A phenylalanine on a surface loop is the most distinctive residue at this site on a HIT-like protein from Nocardiaceae. Its aromatic ring gives a binder a broad, oily surface to gather side chains around. Our binder is a 75-residue miniprotein that meets the target with both helices and strands.

The target sequence: MIDCVFCDRIANEEYDGTDSIDSFGVVWFAPLNPVTPGHTLFVPTAHVESAAEFPTIAGVVMQAASRFVRDDVGPANIITSVGAAATQTVMHLHIHVVPRCADDGLTLPWTGQRR

The starting binder: MDEIERRAREMLAKHPFVAKEIDEEDLEEVLEEVREIGEDQLPGMIISAGNFSIQFFKEDGELNLAITPKRRKRR

Structure prediction before any mutation:
């Protein structure tokens, strides 16, 4: 129905949880293909293209993600991508929480760069 | 056209996927309510109409807005 896939999910209440921080709505849900157990996307309910469009809203979403890491997950990467060159394909701000364990084999740009 | 309406229309033009879901009559009702409230009181408010809501906030000291499309009601 709605052409933005995240707006559509939010409008259909297809999320695992929701919160309001400073009157900004945030929801969270698992991505289609989680990379580790507990991989979660944090998404503003308003349509914001990326962290660069409205840093104020990105800060609220990071706060929600950070609380999740603090209270429910422990060690994790918190990652958001801005723009197609950084691999953003859904143009609605989303912050990944990727739970980590020792020796789990996941690489980051600075730890697993291959030549 | 007033400044708030100009910003709302700029936001809709930038985000065609959202703009597609906005009924013009509902937008005009929101804009009338916004004008009664006034620019100084809008930061922190959410105004809903029809199948969307608009949240007003300050970004770099300037009034801005973001739009949330809502699920269309069952017929």
């Amino acid at each position: 129905m709605i052409d933005c896939v995240f707006c559509d999910r939010i409008a259909n209440e297809e999320y695992d949880g929701t919160d309001s921080i400073d009157s900004f709505g945030v929801v969270w849900f698992a991505p289609l293909n989680p990379v580790t157990p507990g991989h979660t996307l944090f998404v503003p309910t308003a349509h914001v293209e990326s962290a660069a469009e409205f840093p104020t809203i990105a800060g609220v979403v990071m706060q929600a993600a950070s609380r999740f890491v603090r209270d429910d997950v422990g060690p994790a990467n918190i990652i958001t991508s801005v723009g197609a060159a950084a691999t953003q394909t859904v143009m609605h701000l989303h912050i990944h929480v990727v739970p980590r364990c020792a020796d789990d084999g996941l690489t980051l740009p600075w730890t697993g760069q291959r030549r | 056209m007033d400044e708030i309406e100009r910003r709302a229309r700029e936001m809709l033009a930038k985000h065609p996927f959202v703009a597609k879901e906005i009924d013009e009559e509902d937008l005009e009702e929101v804009l009338e309510e916004v004008r009664e409230i006034g620019e100084d009181q809008l930061p922190g408010m959410i105004i809903s109409a029809g199948n969307f809501s608009i949240q007003f906030f300050k970004e770099d000291g300037e009034l801005n807005l973001a739009i949330t499309p809502k699920r269309r009601k069952r017929r």

Every structure and outcome here is computed rather than measured, with effects on binding inferred from the interfaces of predicted complexes. Each step mutates the working design, meaning the best binder so far, and is compared with it.

## Step 1: Positions 17 and 70

What happens with F to A at position 17, in the second helix, and K to R at position 70, in a loop? The pair comes out far ahead in the prediction and becomes the working design. A17 rests against the target's D3, as the phenylalanine did, while position 70 only grazes the target before and after. A methyl group may suit that acidic neighbor better than a bulky ring, but neither mutation is tested alone.

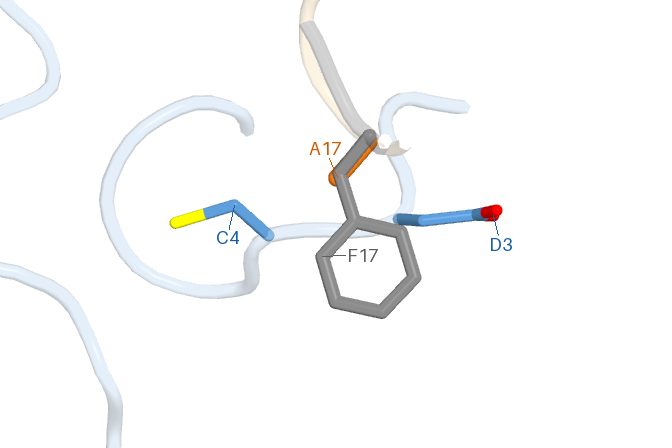
F to A at position 17, with the old side chain in gray, the new one in orange and the target's D3 and C4 in blue. In every panel, a dashed line is a polar contact in that particular model; the description keeps to bonds found in a majority of the models.

## Step 2: Position 55

Does Q to N at position 55, in the second strand, matter? It is expected to reduce affinity sharply and is set aside. Both amides hydrogen-bond to the backbone of the target's S23 and lie against its F24. Elsewhere, the binder's G44 gains a backbone hydrogen bond to that serine, while its K14 and H15 lose their polar links to the target's E53. The shorter side chain may shift how this particular binder sits.

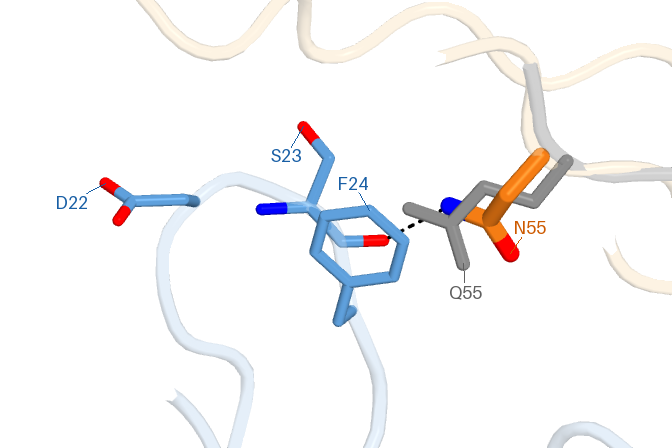
Q to N at position 55, beside the target's D22, S23 and F24.

## Step 3: Positions 55 and 73

What if Q to N at position 55 comes with K to R at position 73? This variant falls far behind in the prediction. Loop position 73 makes no lasting contact with either side chain, and N55 keeps the glutamine's partners. The binder again loses its salt bridge to the target's E53, along with some packing on the target's F54 and H47.

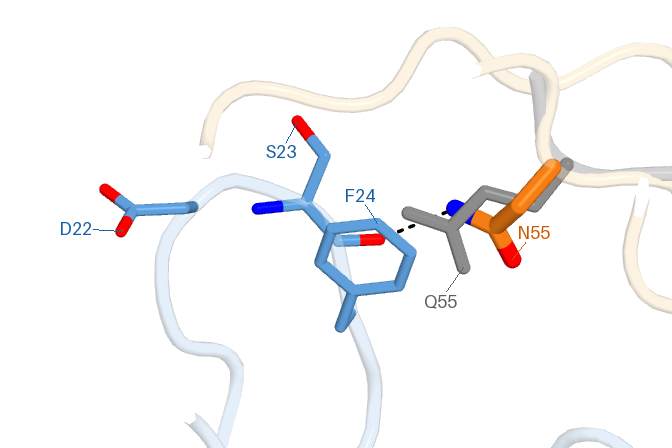
The target's D22, S23 and F24 around Q to N at position 55.

## Step 4: Positions 55 and 71

How about Q to N at position 55 with R to K at position 71? A large drop in affinity is expected. The loop lysine settles against the target's A11, which the arginine only brushed, and forms a salt bridge with its E13. Meanwhile, the binder's H15, A17 and V18 each lose a contact, which may outweigh the new charge pair.

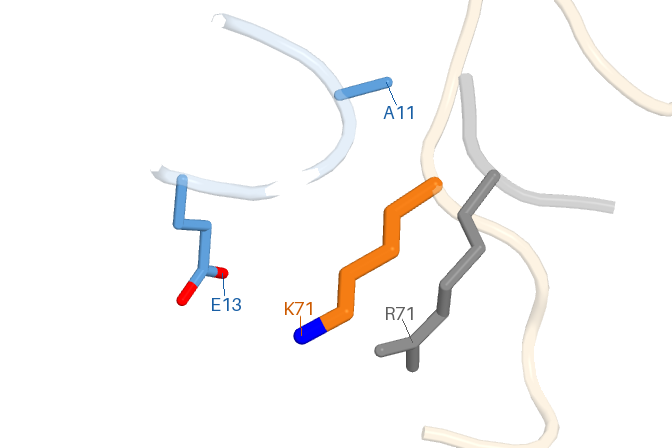
R to K at position 71, near the target's A11 and E13.

## Step 5: Positions 11 and 59

What do M to L at position 11 and E to M at position 59 do together? They put the design far behind in the prediction, with no reliable binding pose. In the working design, both residues touch the target's F54, from the first helix and second strand respectively, and E59 hydrogen-bonds to the target's T56. Methionine cannot reproduce a carboxylate's hydrogen bonds, though either mutation could be responsible.

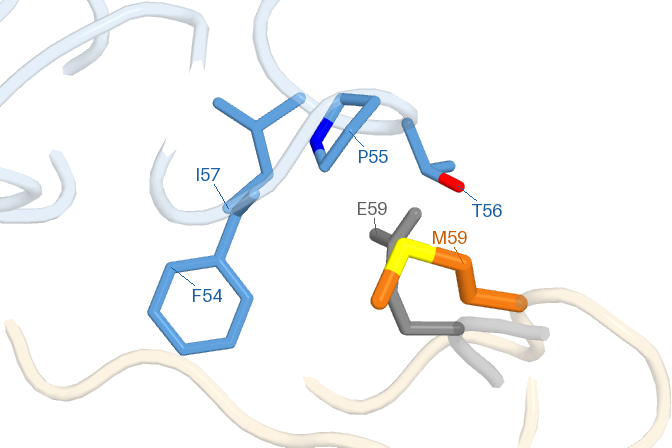
E to M at position 59, with the target's F54, P55, T56 and I57.

## Step 6: Positions 22 and 55

And I to V at position 22, paired with Q to N at position 55? This combination comes out ahead in the prediction, and both mutations carry forward. N55 still meets the target's S23 and F24, while loop position 22 has no steady contact either way. Only the valine separates this variant from step 2, so it evidently matters alongside N55. The contacts don't show why, though a change in the binder's own packing is possible.

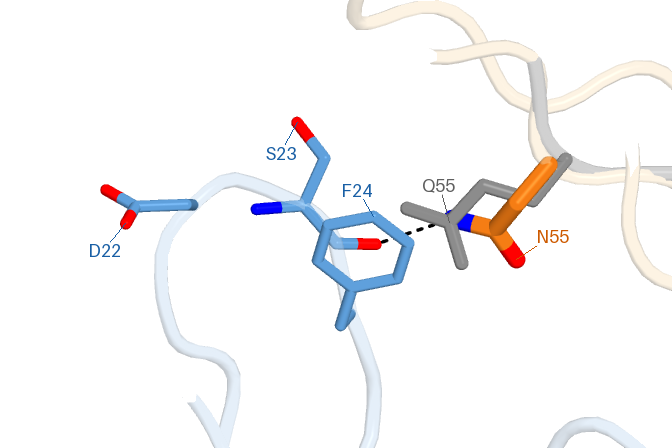
Q to N at position 55, shown with the target's D22, S23 and F24.

## Step 7: Position 57

How does a larger ring fare, with F to W at position 57? It is expected to reduce affinity greatly, and the complex can no longer be placed with confidence. From the second strand, the binder's F57 nestles among the target's F24, F54, T56 and I57. Tryptophan's double ring is probably too large for this mostly hydrophobic pocket.

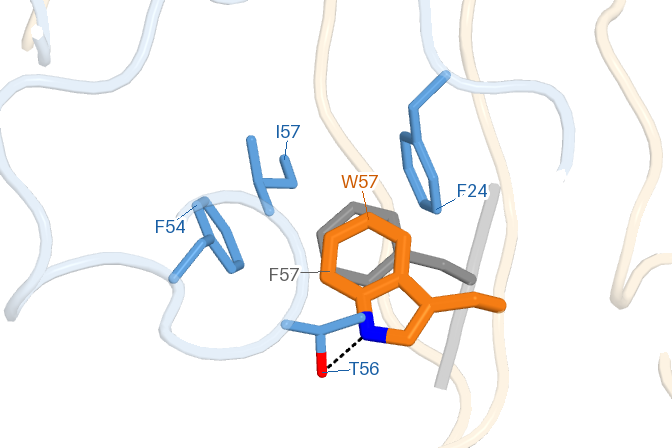
F to W at position 57, among the target's F24, F54, T56 and I57.

## Step 8: Positions 13 and 21

What follows from A to E at position 13 and E to Y at position 21, both in helices? The prediction comes out about level, so neither is kept. Position 13 stays clear of the target. Y21 trades the glutamate's packing on the target's I2 for packing on its A11 and a hydrogen bond to its D8, apparently an even exchange.

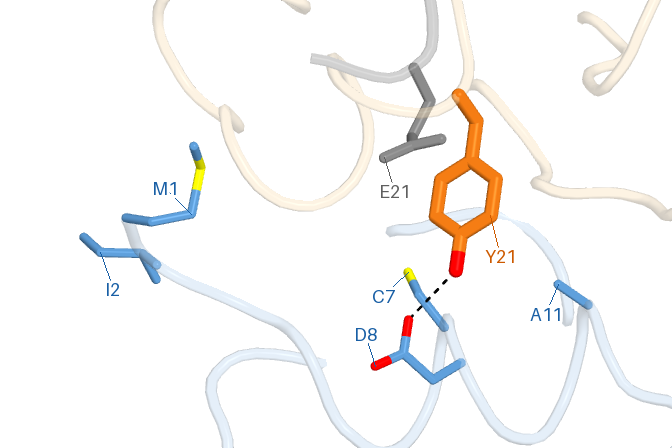
E to Y at position 21, near the target's I2, D8 and A11.

## Step 9: Positions 68 and 69

What does the third strand make of T to W at position 68 and P to G at position 69? The variant lands far behind in the prediction, without a dependable pose. T68 had hydrogen-bonded to the backbone of the target's A46, and P69 had leaned on its I2 and C7. Tryptophan removes a hydroxyl and adds bulk, while glycine swaps a rigid ring for flexibility. Either could unsettle the strand.

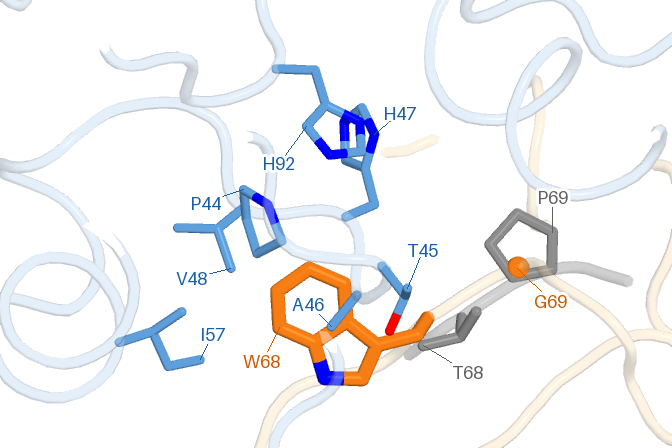
T to W at position 68 and P to G at position 69, laid onto the earlier pose near the target's T45, A46 and H47.

## Step 10: Position 14

What is the effect of K to W at position 14, in the first helix? Predicted affinity drops steeply, and no convincing complex emerges. The lysine had formed a salt bridge with the target's E53. Tryptophan offers no positive charge to that glutamate, and its bulk may add to the trouble.

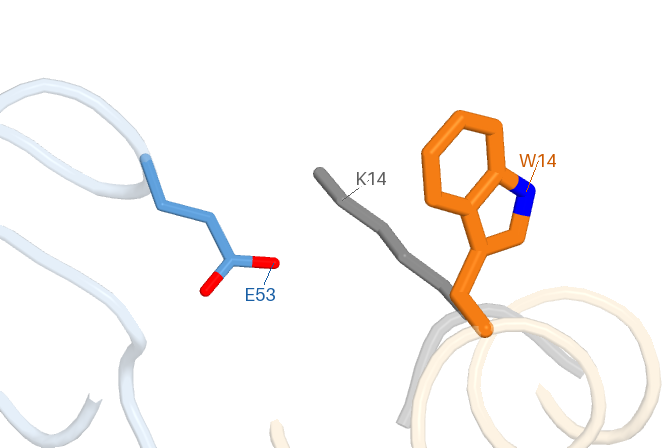
K to W at position 14, overlaid on the earlier pose beside the target's E53.

## Step 11: Positions 14 and 57

Suppose K to H at position 14 accompanies F to W at position 57? The result trails far behind in the prediction, and its placement is uncertain. Histidine is shorter than lysine and mostly neutral, so it is probably a poor partner for the target's E53. Its share is unclear, because W57 alone already upsets the modelled complex.

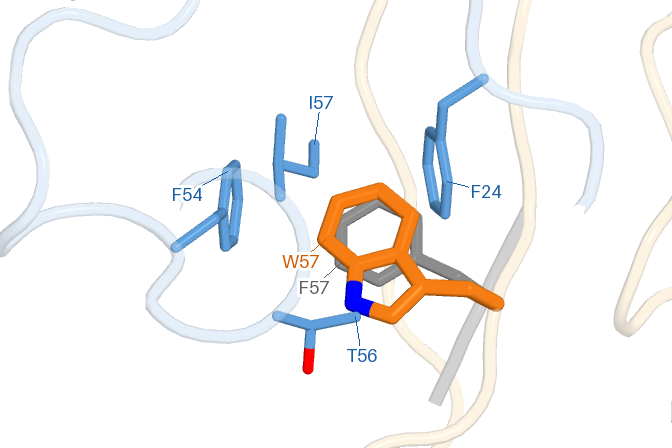
F to W at position 57, laid onto the earlier pose among the target's F24, F54, T56 and I57.

## Step 12: Position 59

What does a charge reversal, E to R at position 59, bring? A large reduction in affinity is expected, with no trustworthy pose. The glutamate lies along the target's F54, P55 and T56, hydrogen-bonding to both the backbone and side chain of that threonine. Arginine is longer and donates hydrogen bonds, whereas this spot seems to want an acceptor.

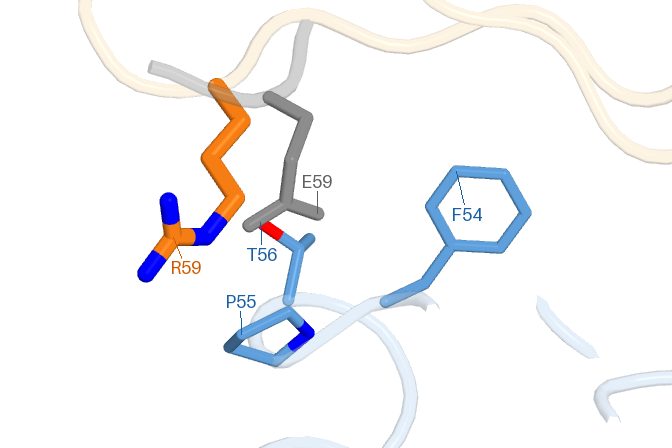
E to R at position 59, superimposed on the earlier pose by the target's F54, P55 and T56.

## Step 13: Positions 64 and 71

How do two aromatics fare, N to Y at position 64 and R to W at position 71? They come out far behind in the prediction. In the third strand, Y64 touches the target's F54 just as the asparagine did, while W71 gives up the arginine's glancing contact with the target's A11 and N12. These small differences don't explain so large a loss.

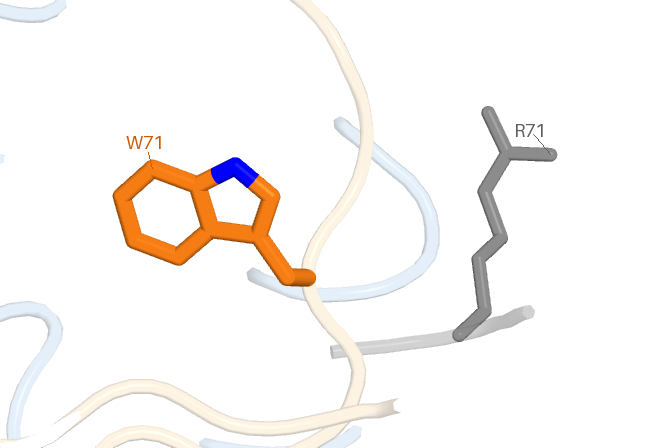
R to W at position 71, with the old binder laid onto the new pose.

## Step 14: Positions 11 and 59

What about M to L at position 11 with E to P at position 59? The pair is expected to reduce affinity severely and yields no clear binding arrangement. Proline lacks the carboxylate that engages the target's T56, and it tends to distort strands. As in step 5, however, L11 could also disturb packing on the target's F54.

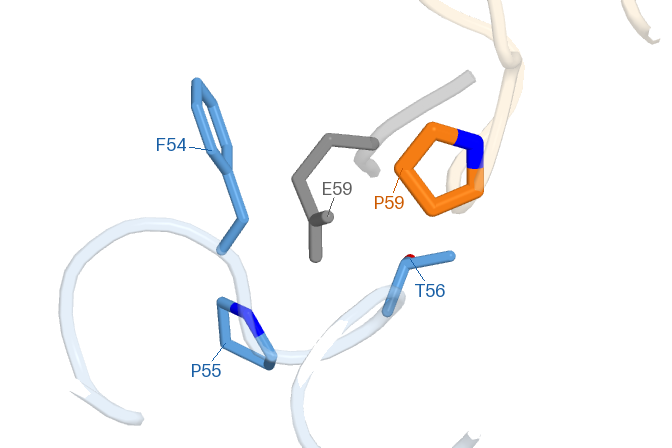
E to P at position 59, placed on the earlier pose with the target's F54, P55 and T56.

## Step 15: Position 67

Does I to A at position 67 make a difference? Predicted affinity is essentially unchanged, and the isoleucine stays. Both residues join the third strand to the target's H47 through a hydrogen bond between backbones, which likely explains why the side chain can be trimmed.

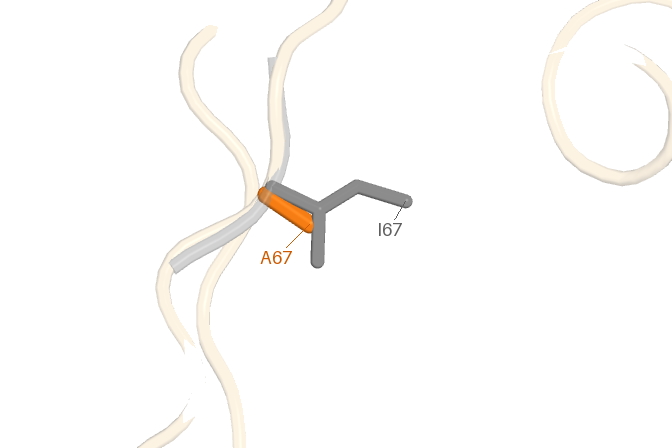
A close view of I to A at position 67.

## Step 16: Positions 57 and 67

Where do F to V at position 57 and I to V at position 67 leave the design? Far behind in the prediction. V67 preserves the backbone hydrogen bond, but V57 no longer reaches the target's I57, and the binder's K14 loses its salt bridge. Since position 67 tolerates alanine, an underfilled pocket around V57 is the likelier cause.

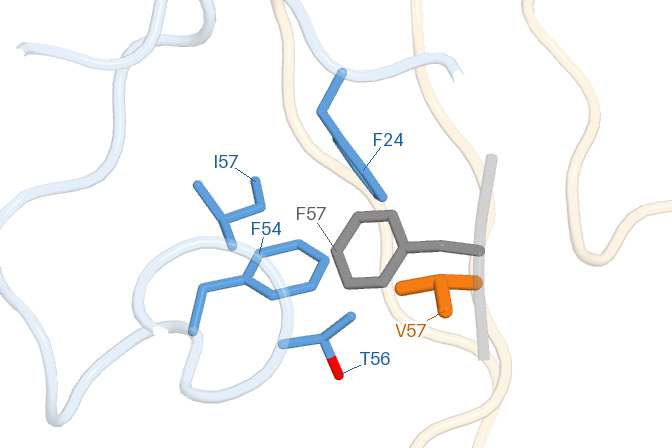
F to V at position 57, surrounded by the target's F24, F54, T56 and I57.

## Step 17: Positions 11 and 57

What comes of M to Y at position 11 together with F to L at position 57? The prediction is roughly a tie, so the working design stands. Y11 keeps the methionine's contact with the target's F54 and adds a hydrogen bond to the backbone of its H47. L57 retains the rest of its pocket but loses touch with the target's F54. A gain and a loss may be cancelling.

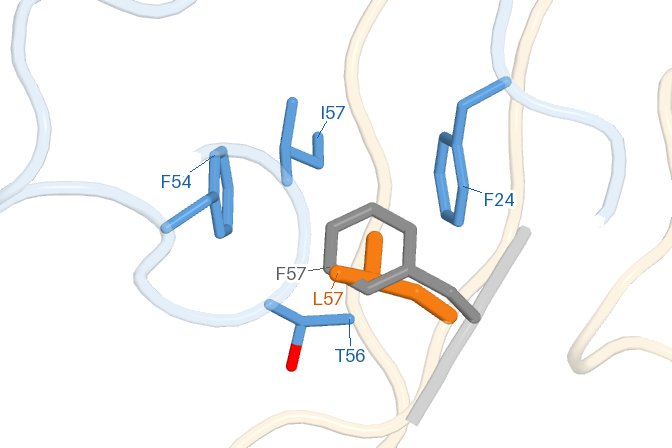
F to L at position 57, with the target's F24, F54, T56 and I57.

## Step 18: Positions 55 and 66

What if N to Q at position 55 joins A to V at position 66? Together they are expected to reduce affinity substantially. Q55 keeps the same partners, and V66 presses on the target's A46, F54 and I57, which the alanine only skimmed. Next door, the binder's I67 and T68 lose hydrogen bonds to the target's backbone. Valine may wedge the third strand away, although the return to glutamine could contribute.

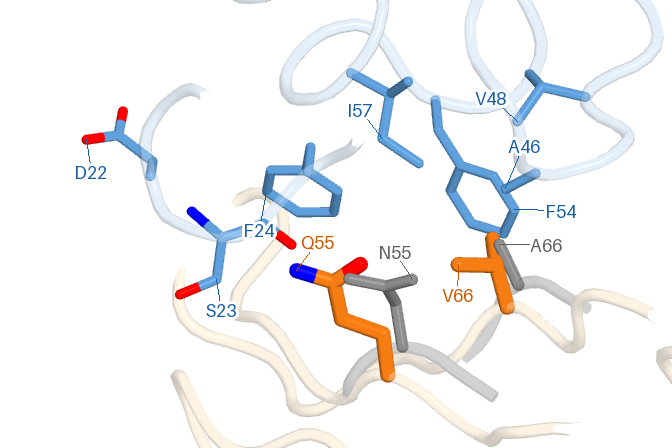
A to V at position 66 and N to Q at position 55, near the target's S23, F24, A46, F54 and I57.

## Step 19: Position 11

What does M to Y at position 11 do on its own? It is expected to enhance affinity, and it is kept. Like the methionine, tyrosine lies against the target's F54, but it also hydrogen-bonds to the backbone of the target's H47. A ring tipped with a hydroxyl seems well suited to this mix of oily and polar surface. The binder's T68 gains a hydrogen bond to the backbone of the target's T45 too. In hindsight, L57 appears to have offset the tyrosine's benefit in step 17.

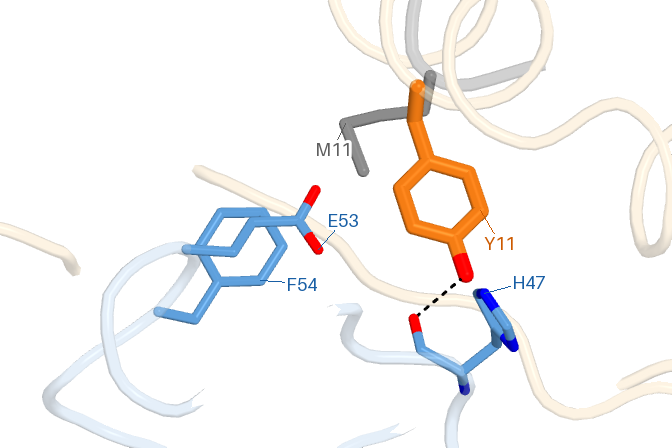
M to Y at position 11, beside the target's H47, E53 and F54.

## What this target wants

The best design comes out far ahead of the start in the prediction, with a confidently modelled interface. It carries M to Y at position 11, F to A at position 17, I to V at position 22, Q to N at position 55 and K to R at position 70.

Its sequence: MDEIERRAREYLAKHPAVAKEVDEEDLEEVLEEVREIGEDQLPGMIISAGNFSINFFKEDGELNLAITPRRRKRR

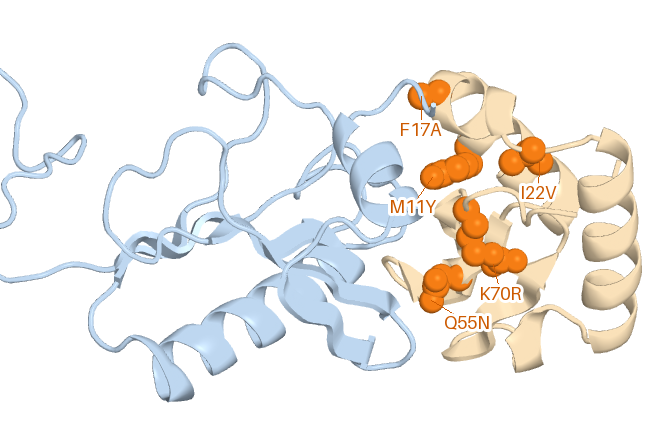
The final complex, with the target in pale blue, the binder in pale orange and side chains that differ from the start as orange spheres.

The predictions favor a binder that surrounds the target's F54 with well-fitted side chains. That means phenylalanine at position 57 to fill the pocket, tyrosine at position 11 to combine packing with a hydrogen bond, and glutamate at position 59 to engage the target's T56. They also favor a positive lysine at position 14, opposite the target's E53.

Along the binder's third strand, the favored pattern preserves hydrogen bonds to the target's backbone, with a small A66, a polar T68 and a rigid P69. Position 67 accepts either isoleucine or alanine. The other modelled gains come in pairs: a small A17 with R70, and N55 only when V22 accompanies it.

The predictions argue against tryptophan at position 14 or 57 and arginine at position 59. With less certainty, since these were tested in pairs, they also discourage valine at position 57 and extra bulk at position 66 or 68.